# An antibody Fv against the addiction module toxin RelE

Target, RelE from unclassified Candidatus Peregrinibacteria (possibly a single domain): MMQILITRYFLQQAKKLKRKFPHLKEDLIKNLESFVPGNEIHIKKSIFKIRIKSQDLNKGKSGGLRSYVYLYQQKNLIIPICIYFKSEQESITEKVLDFHSKKTLEEIITKIAG

Starting Fv: VH: EVKLHQSGAELVNPGASVKISCKAPGYGFRVLFTEWVKQRPGHGLEWIGEIQPYKGKTNYNEKFKDKATFTADTSSNTAYMQLSSLTSDDSAVYYCAKSLVVYWGQGTTVTVSS VL: DIELTQSPSSMYASLGERVTITCKASQDIDENLNWFQQKPGKSPKTLIYHADYLFDGVPSRFSGSGSGQDYSLIISSLEFEDMGIYYCLQNFSYPNTFGGGTKLELK

Predicted complex (target, then binder):
Amino acid sequence: MMQILITRYFLQQAKKLKRKFPHLKEDLIKNLESFVPGNEIHIKKSIFKIRIKSQDLNKGKSGGLRSYVYLYQQKNLIIPICIYFKSEQESITEKVLDFHSKKTLEEIITKIAG
Amino acid sequence: EVKLHQSGAELVNPGASVKISCKAPGYGFRVLFTEWVKQRPGHGLEWIGEIQPYKGKTNYNEKFKDKATFTADTSSNTAYMQLSSLTSDDSAVYYCAKSLVVYWGQGTTVTVSS
Amino acid sequence: DIELTQSPSSMYASLGERVTITCKASQDIDENLNWFQQKPGKSPKTLIYHADYLFDGVPSRFSGSGSGQDYSLIISSLEFEDMGIYYCLQNFSYPNTFGGGTKLELK
Repeated sequence: MMQILITRYFLQQAKKLKRKFPHLKEDLIKNLESFVPGNEIHIKKSIFKIRIKSQDLNKGKSGGLRSYVYLYQQKNLIIPICIYFKSEQESITEKVLDFHSKKTLEEIITKIAG
Repeated sequence: EVKLHQSGAELVNPGASVKISCKAPGYGFRVLFTEWVKQRPGHGLEWIGEIQPYKGKTNYNEKFKDKATFTADTSSNTAYMQLSSLTSDDSAVYYCAKSLVVYWGQGTTVTVSS
Repeated sequence: DIELTQSPSSMYASLGERVTITCKASQDIDENLNWFQQKPGKSPKTLIYHADYLFDGVPSRFSGSGSGQDYSLIISSLEFEDMGIYYCLQNFSYPNTFGGGTKLELK
């Protein structure tokens, strides 16, 4: 069974989308639980780009929410890095992805320091 | 500063068993694996395997599957490695690590008399 | 098993010198590589994770680079406290494996 680890850093990003996507948490979890790496776009560093199917989007609209996730397949662990609404942000650059990735992993790594 | 706290040094007879503990401070990392690593003088580092404390899931390096047994006590945030049928080749410093092999314990020296 | 070959196995360098240590994997590990420093009698300390992310508290003279099979640890200007043994680790595919180490000594 795939385990989902959600950071505070990711939650801060998700809060910015709550107004448009009141069911974001539910939709995110459903999409992550159904994750199959062969069906998703591999980027680098075990990061995959996924589409989040949202119940808050109008019928007929595609490609609304995008998320990048770490997949630690050997450990059955998936960690969302960032999320954005495509119509507000065309795409993210590799440097922006690396920034989000680093912030996500820093939080995970430092949680032991607790 | 993060400290994984390991049990003290062991001097043991050939053929005996020893059980090493690794206590992690904090919570939230029960879902992440505790890694075990062997270091003999002049031989570098060898990955023994890992345990996920929450679920008790284990992954062993094939070289150590008949030597090491992992357990965990989630109520005390403590992981254990038992080494059995000790020989002089088992004399080493043993480390635990967590957070994707980023935080390390102080090491436990095991000396098998012969 | 993924083999990690570190080069050199040992080296001497002068204070202020730029030092490069390499780690070559036997297959593509998709930048899932950590670098550690170990001083005598001490546990390893993480310097770099995910090929090029500097661990918090590590001096900025340390950096990592690489992709695919070829990775490097770079010390831009060697300092006395940088003496020790450096290891790489891949955590891409079981079993996780370490490089053989690179011993760095003051010339």

Binder residues are marked VH or VL and numbered sequentially along each chain; unmarked residues belong to the target. All structures and binding effects here were computed, and however plausible they look, none was measured.

The site ran from Q3, past the H42–S46 segment and Y72–K75, to the helix bearing L105 and I109. At the start, VH E35 and VH E50 formed salt bridges with K75, while CDR-H3 lay against Y72, I109 and I112. VL loops surrounded K45 and S46 and reached Q74. Each candidate was compared with its parent, the best design up to that point.

## 1. VH Y103W + VL Y53H

The binder bearing VH Y103W + VL Y53H underperformed the parent in prediction and was dropped. VH W103 traded packing on I109 for a hydrogen bond to its backbone and packing on I112. VL Y53 had rested on K45, S101 and L105, but the smaller histidine only grazed that surface. VL D30 also lost hydrogen bonds to H42 and the K45 backbone. Either mutation could have been responsible.

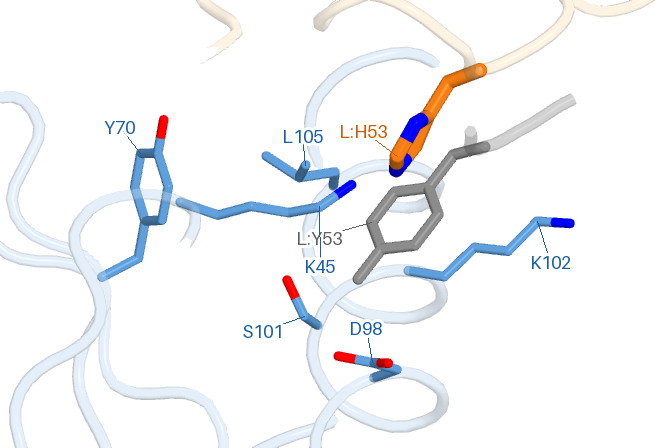
VL Y53H near K45, S101 and L105, with the old side chain gray, the new one orange and target residues blue. These views use one predicted model apiece and draw its polar contacts as dashes; the discussion ignores those that don't recur across predictions.

## 2. VH E35Q

VH E35Q was modeled next and appeared to impair binding severely, so the parent stayed. The glutamate had formed a salt bridge with K75; with glutamine, the complex could not be placed reliably. Because the side chains are nearly the same size, the missing negative charge was the likely cause.

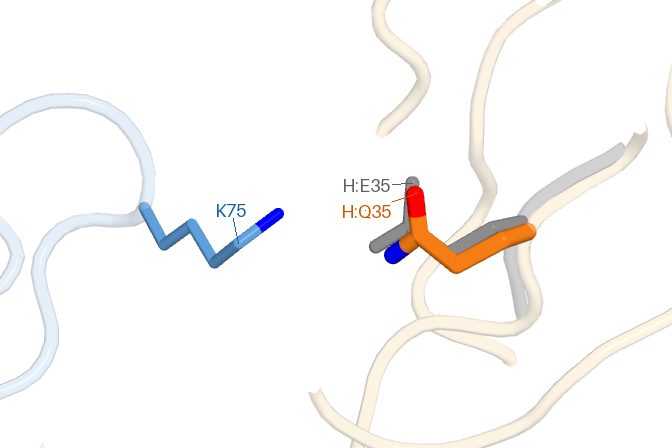
VH E35Q beside K75, with the variant laid onto the parent's pose.

## 3. VL F92Y + VL Y94H

With VL F92Y + VL Y94H, the predicted association was strongly favored over the parent's, and this candidate replaced it. Both original residues had made hydrogen bonds to Q74 involving backbone atoms. VL Y92 now only brushed S46 and Q74, while VL H94 kept the packing on Q74. These thinner contacts did not explain the gain, and neither mutation was tested alone.

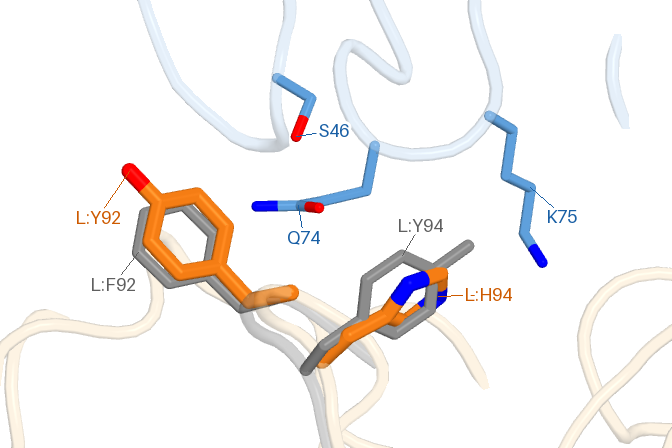
VL F92Y and VL Y94H with S46, Q74 and K75.

## 4. VL S93A

The VL S93A variant brought no predicted gain or loss, and the parent was retained. Serine had made only glancing contact with Q74, and alanine made no lasting contact, suggesting that the hydroxyl contributed little.

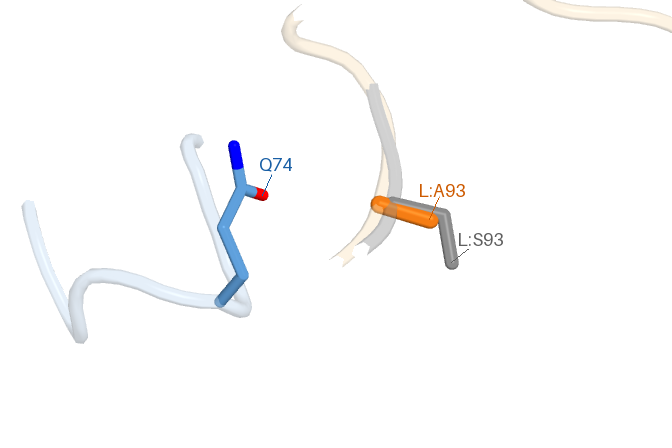
VL S93A near Q74.

## 5. VL D30Y

Carrying VL D30Y, the binder was predicted to interact more weakly than the parent and was set aside. Aspartate had hydrogen-bonded to H42 and the K45 and S46 backbone, and packed along H42, K44 and K45. Tyrosine kept only the H42 packing and a backbone-to-backbone bond with K45. VL H50 also lost its bonds to K45 and Y72. A compact carboxylate probably fitted this polar segment better than a bulky ring.

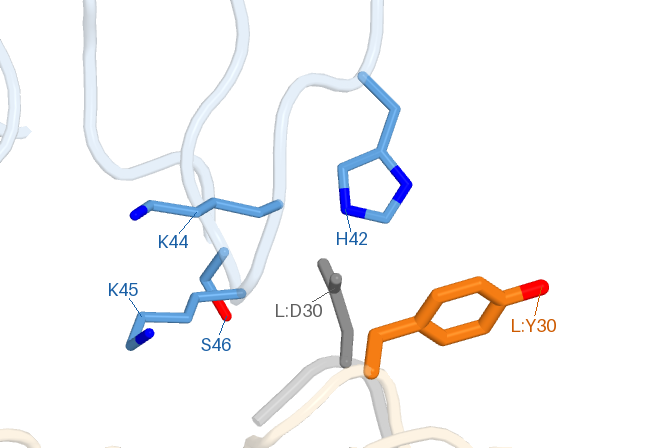
VL D30Y with H42, K44, K45 and S46.

## 6. VL N32L

For VL N32L, the computed verdict was an improved binder, which became the parent. Asparagine had offered a hydrogen bond to S46; leucine instead packed against K45, S46 and Y72. Covering the tyrosine ring and the lysine's hydrocarbon stem was apparently worth more than that polar contact.

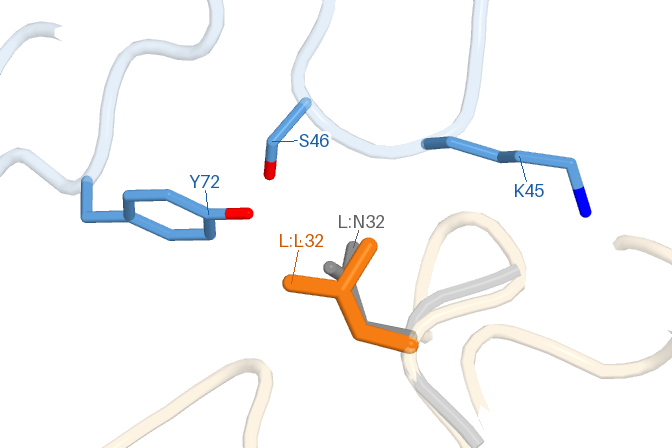
VL N32L with K45, S46 and Y72.

## 7. VL H50Y

The binder bearing VL H50Y fell far below the parent in prediction and was discarded. Histidine had packed on Y70 and L105, with a backbone hydrogen bond to K45. Tyrosine lost that bond but added packing on K45 and Y72 and a hydrogen bond to Y72. Elsewhere, VH V2 left I112, and a backbone bond to Q74 shifted from VL H94 to VL N91. The larger ring may have displaced the interface despite touching more of it.

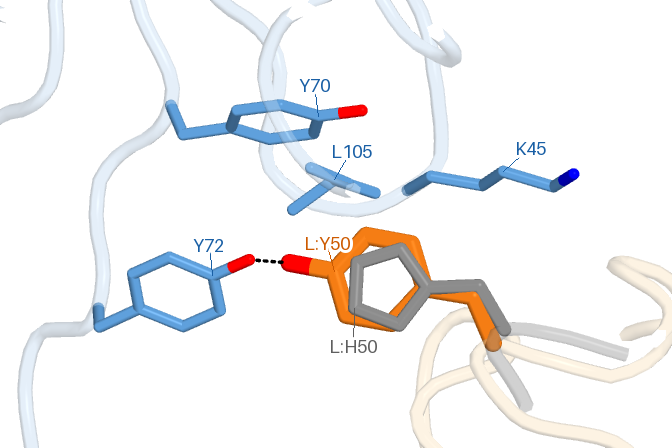
VL H50Y with K45, Y70, Y72 and L105.

## 8. VH Y27S + VH V31T

When modeled, VH Y27S + VH V31T seemed to leave binding essentially unaffected, and the parent stood. Serine gave up the tyrosine's packing on K111, and VH V2 lost I112. VH V31 had skimmed Q3 and L5, and threonine skimmed only L5. These contacts looked peripheral.

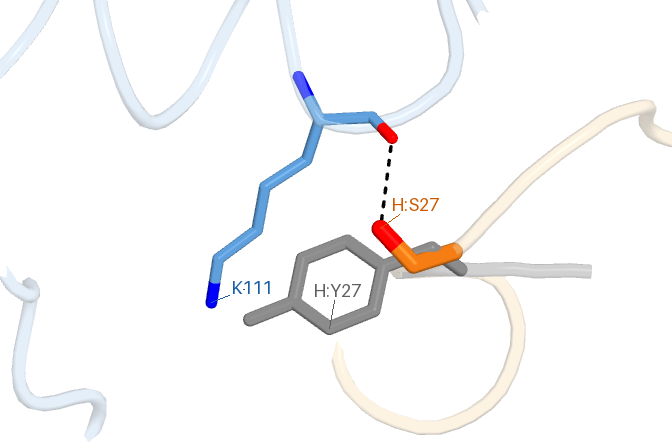
VH Y27S near K111.

## 9. VH E35R

With VH E35R, the predicted association was heavily disfavored, and the candidate was dropped. The K75 salt bridge again gave way to a complex with no dependable arrangement. Arginine would probably repel the lysine, but neutral glutamine had also fared badly, pointing to a need for the acid itself.

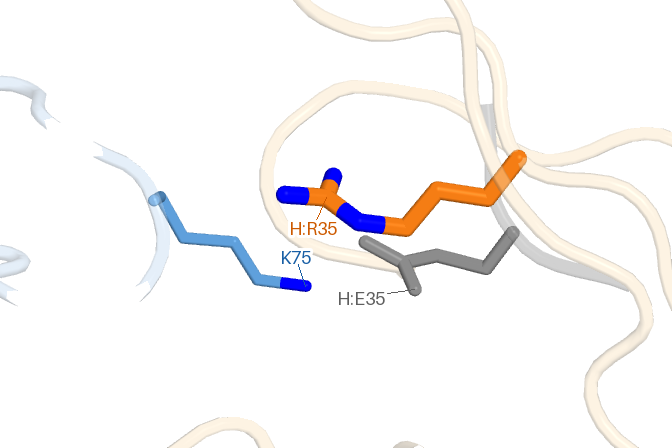
VH E35R beside K75.

## 10. VH G28Y + VH Y103F

The VH G28Y + VH Y103F variant was predicted to be about even with the parent and was not adopted. Where glycine had scarcely reached I112, tyrosine packed on L5, E107, I108 and K111 and hydrogen-bonded to E107. VH F103 retained I109 and I112 and added A113. Losing the VH Q52 bond to Q3 and the VH V2 packing on I112 may have offset these additions.

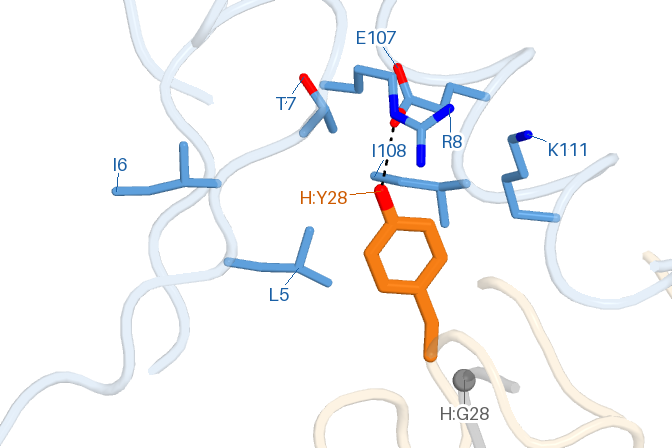
VH G28Y with L5, E107, I108 and K111.

## 11. VL D52L + VL Y53D

Carrying VL D52L + VL Y53D, the binder formed a far weaker predicted interaction and was rejected. The K45 salt bridge moved from VL position 52 to 53, leaving leucine only marginal contact. The tyrosine's packing on K45, K102 and L105 disappeared, and VH contacts rearranged, including loss of the VH Q52 bond to Q3. Relocating the charge plausibly could not replace the aromatic surface, though neither mutation was isolated.

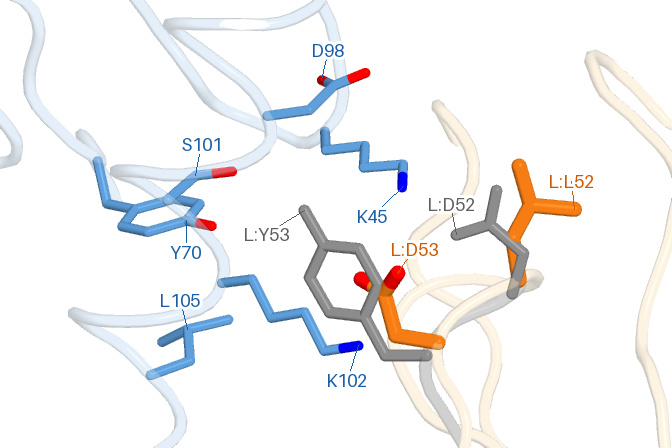
VL D52L and VL Y53D with K45, K102 and L105.

## 12. VH G28E + VH L100F + VL D30G + VL Y49W

For VH G28E + VH L100F + VL D30G + VL Y49W, the computed verdict was a much impaired binder, and nothing was kept. VH E28 gained packing on I112, VH F100 turned light contact into packing on Y72, K75 and L77, and VL W49 preserved contact with L105 and I109. VL G30, however, lost the aspartate's whole hydrogen-bond network. That loss was a likely contributor, although VH K98, VH V102 and VL L32 also shed packing.

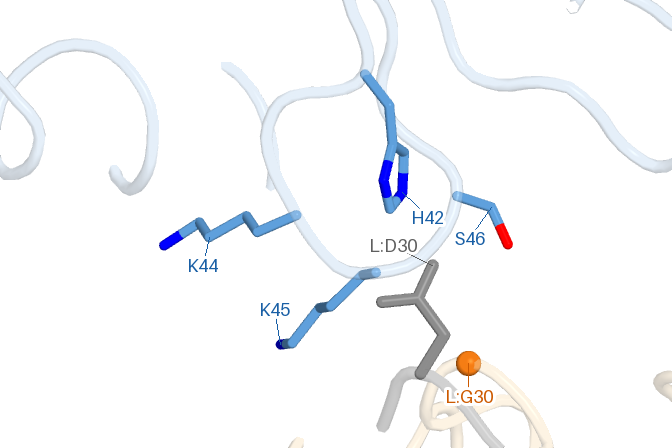
VL D30G with H42, K44, K45 and S46.

## 13. VH Y27H + VH Y54Q + VL L32H + VL S93Q

The binder bearing VH Y27H + VH Y54Q + VL L32H + VL S93Q was predicted to trail the parent badly and went no further. The VH mutations loosened packing on K111 and removed it on Q3, respectively. VL Q93, like serine, hardly met Q74. VL H32 bonded to S46 but lost Y72, echoing the original asparagine. This fitted a nonpolar preference at that position without proving it.

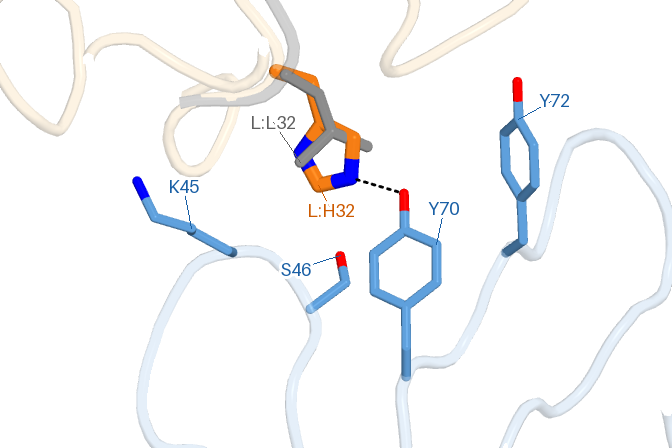
VL L32H with K45, S46 and Y72.

## 14. VH Q52L + VL D30S + VL F55M + VL Y92V

In the model, VH Q52L + VL D30S + VL F55M + VL Y92V appeared to impair binding greatly, so the parent remained. VH L52 could not hydrogen-bond to Q3, and VL S30 retained only packing on K45. VL M55 lost a faint I109 contact, and VL V92 kept just a faint one with Q74. VL L32 and VL Y53 also slipped off K45. The lost hydrogen bonds were plausible causes, but inseparable from the rest.

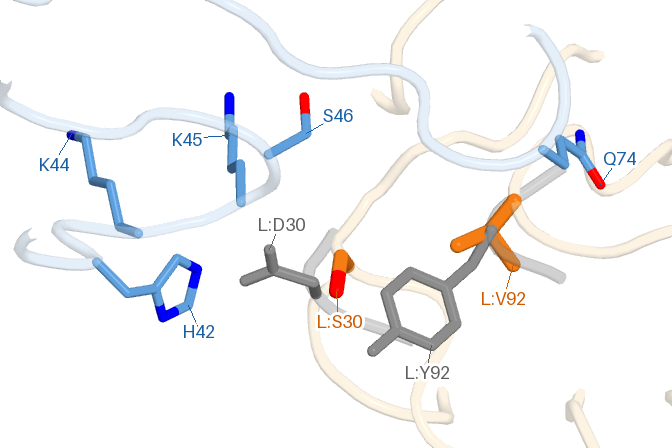
VL D30S and VL Y92V with H42, K45, S46 and Q74.

## 15. VH S99G

With VH S99G, the predicted association was on par with the parent's, and serine was kept. Its packing on I109 dwindled to slight contact with I109 and I112, suggesting that this small side chain carried little of the interface.

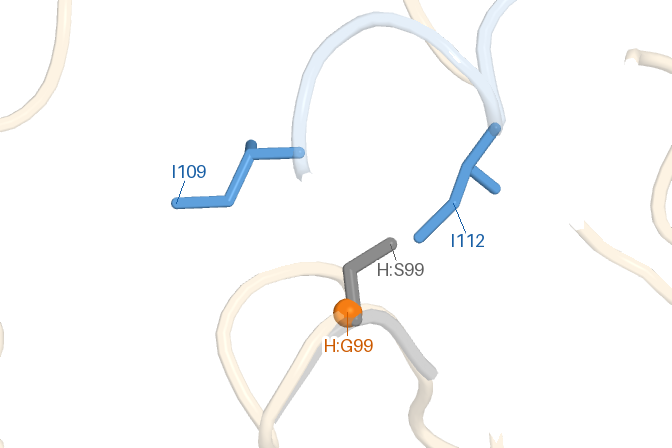
VH S99G near I109 and I112.

## 16. VH L32D + VL E31S + VL S93A + VL H94Y

The VH L32D + VL E31S + VL S93A + VL H94Y variant was predicted to bind better and was kept. VH D32 retained I112 but lost I108. VL S31 still packed on K45, without the glutamate's salt bridge, and VL A93 stayed marginal. The restored VL Y94 packed on Q74 but lacked the histidine's backbone bond.

The gains lay elsewhere: VH F29 packed on L5, VH V31 packed on L77 and VH K55 bonded to Q3, while VH V2, VH K98 and VH Y103 left I112. A resettling of VH may have helped, but no single mutation could be credited.

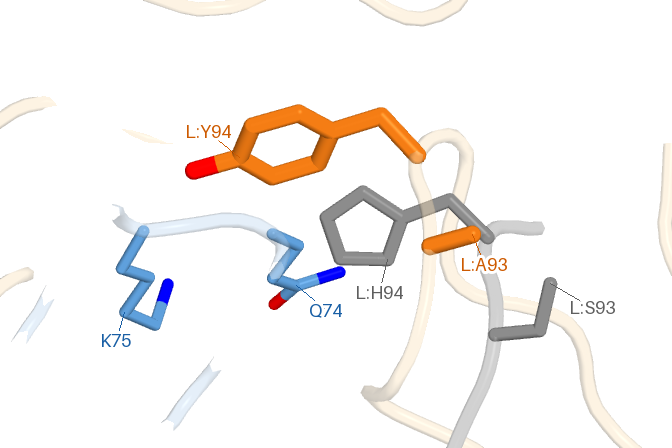
VL H94Y and VL S93A with Q74 and K75.

## The final design

Candidate 16 was the best overall: VH: EVKLHQSGAELVNPGASVKISCKAPGYGFRVDFTEWVKQRPGHGLEWIGEIQPYKGKTNYNEKFKDKATFTADTSSNTAYMQLSSLTSDDSAVYYCAKSLVVYWGQGTTVTVSS VL: DIELTQSPSSMYASLGERVTITCKASQDIDSLLNWFQQKPGKSPKTLIYHADYLFDGVPSRFSGSGSGQDYSLIISSLEFEDMGIYYCLQNYAYPNTFGGGTKLELK

It differed from the start by VH L32D + VL E31S + VL N32L + VL F92Y + VL S93A, with VL position 94 back at tyrosine. It was predicted to bind far better than the starting Fv, through a confidently modeled interface in which VL Y92 now bonded to Q73 and Q74.

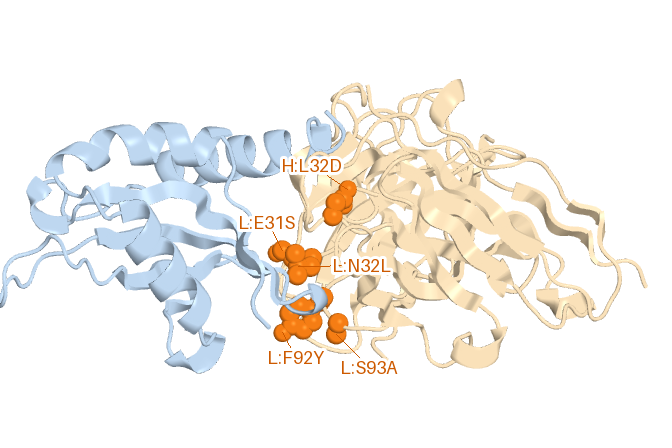
The final complex, with the target pale blue, the binder pale orange and side chains differing from the start as orange spheres.

## What the predictions favored

The clearest preference was for an acid at VH 35 facing K75, a lysine also paired with the untested VH E50. Around H42–S46 and Y72, the predictions favored hydrogen-bonding aspartate at VL 30, nonpolar leucine at VL 32 and histidine over tyrosine at VL 50.

Combined mutations gave softer support for tyrosine at VL 53 over L105, aspartate at VL 52 beside K45, tyrosine at VL 92 and a hydrogen-bonding partner for Q3 at VH 52. VL Y49, VH V102 and VH Y103 covered the hydrophobic patch around I109 in the final model, whereas VL 93 and VH 99 tolerated small substitutions.

The predictions argued against neutralizing or reversing the charge at VH 35, replacing VL D30, or enlarging VL H50. Added packing did not help when it came with the loss of established polar contacts, except at VL 32, where the nonpolar side chain was preferred.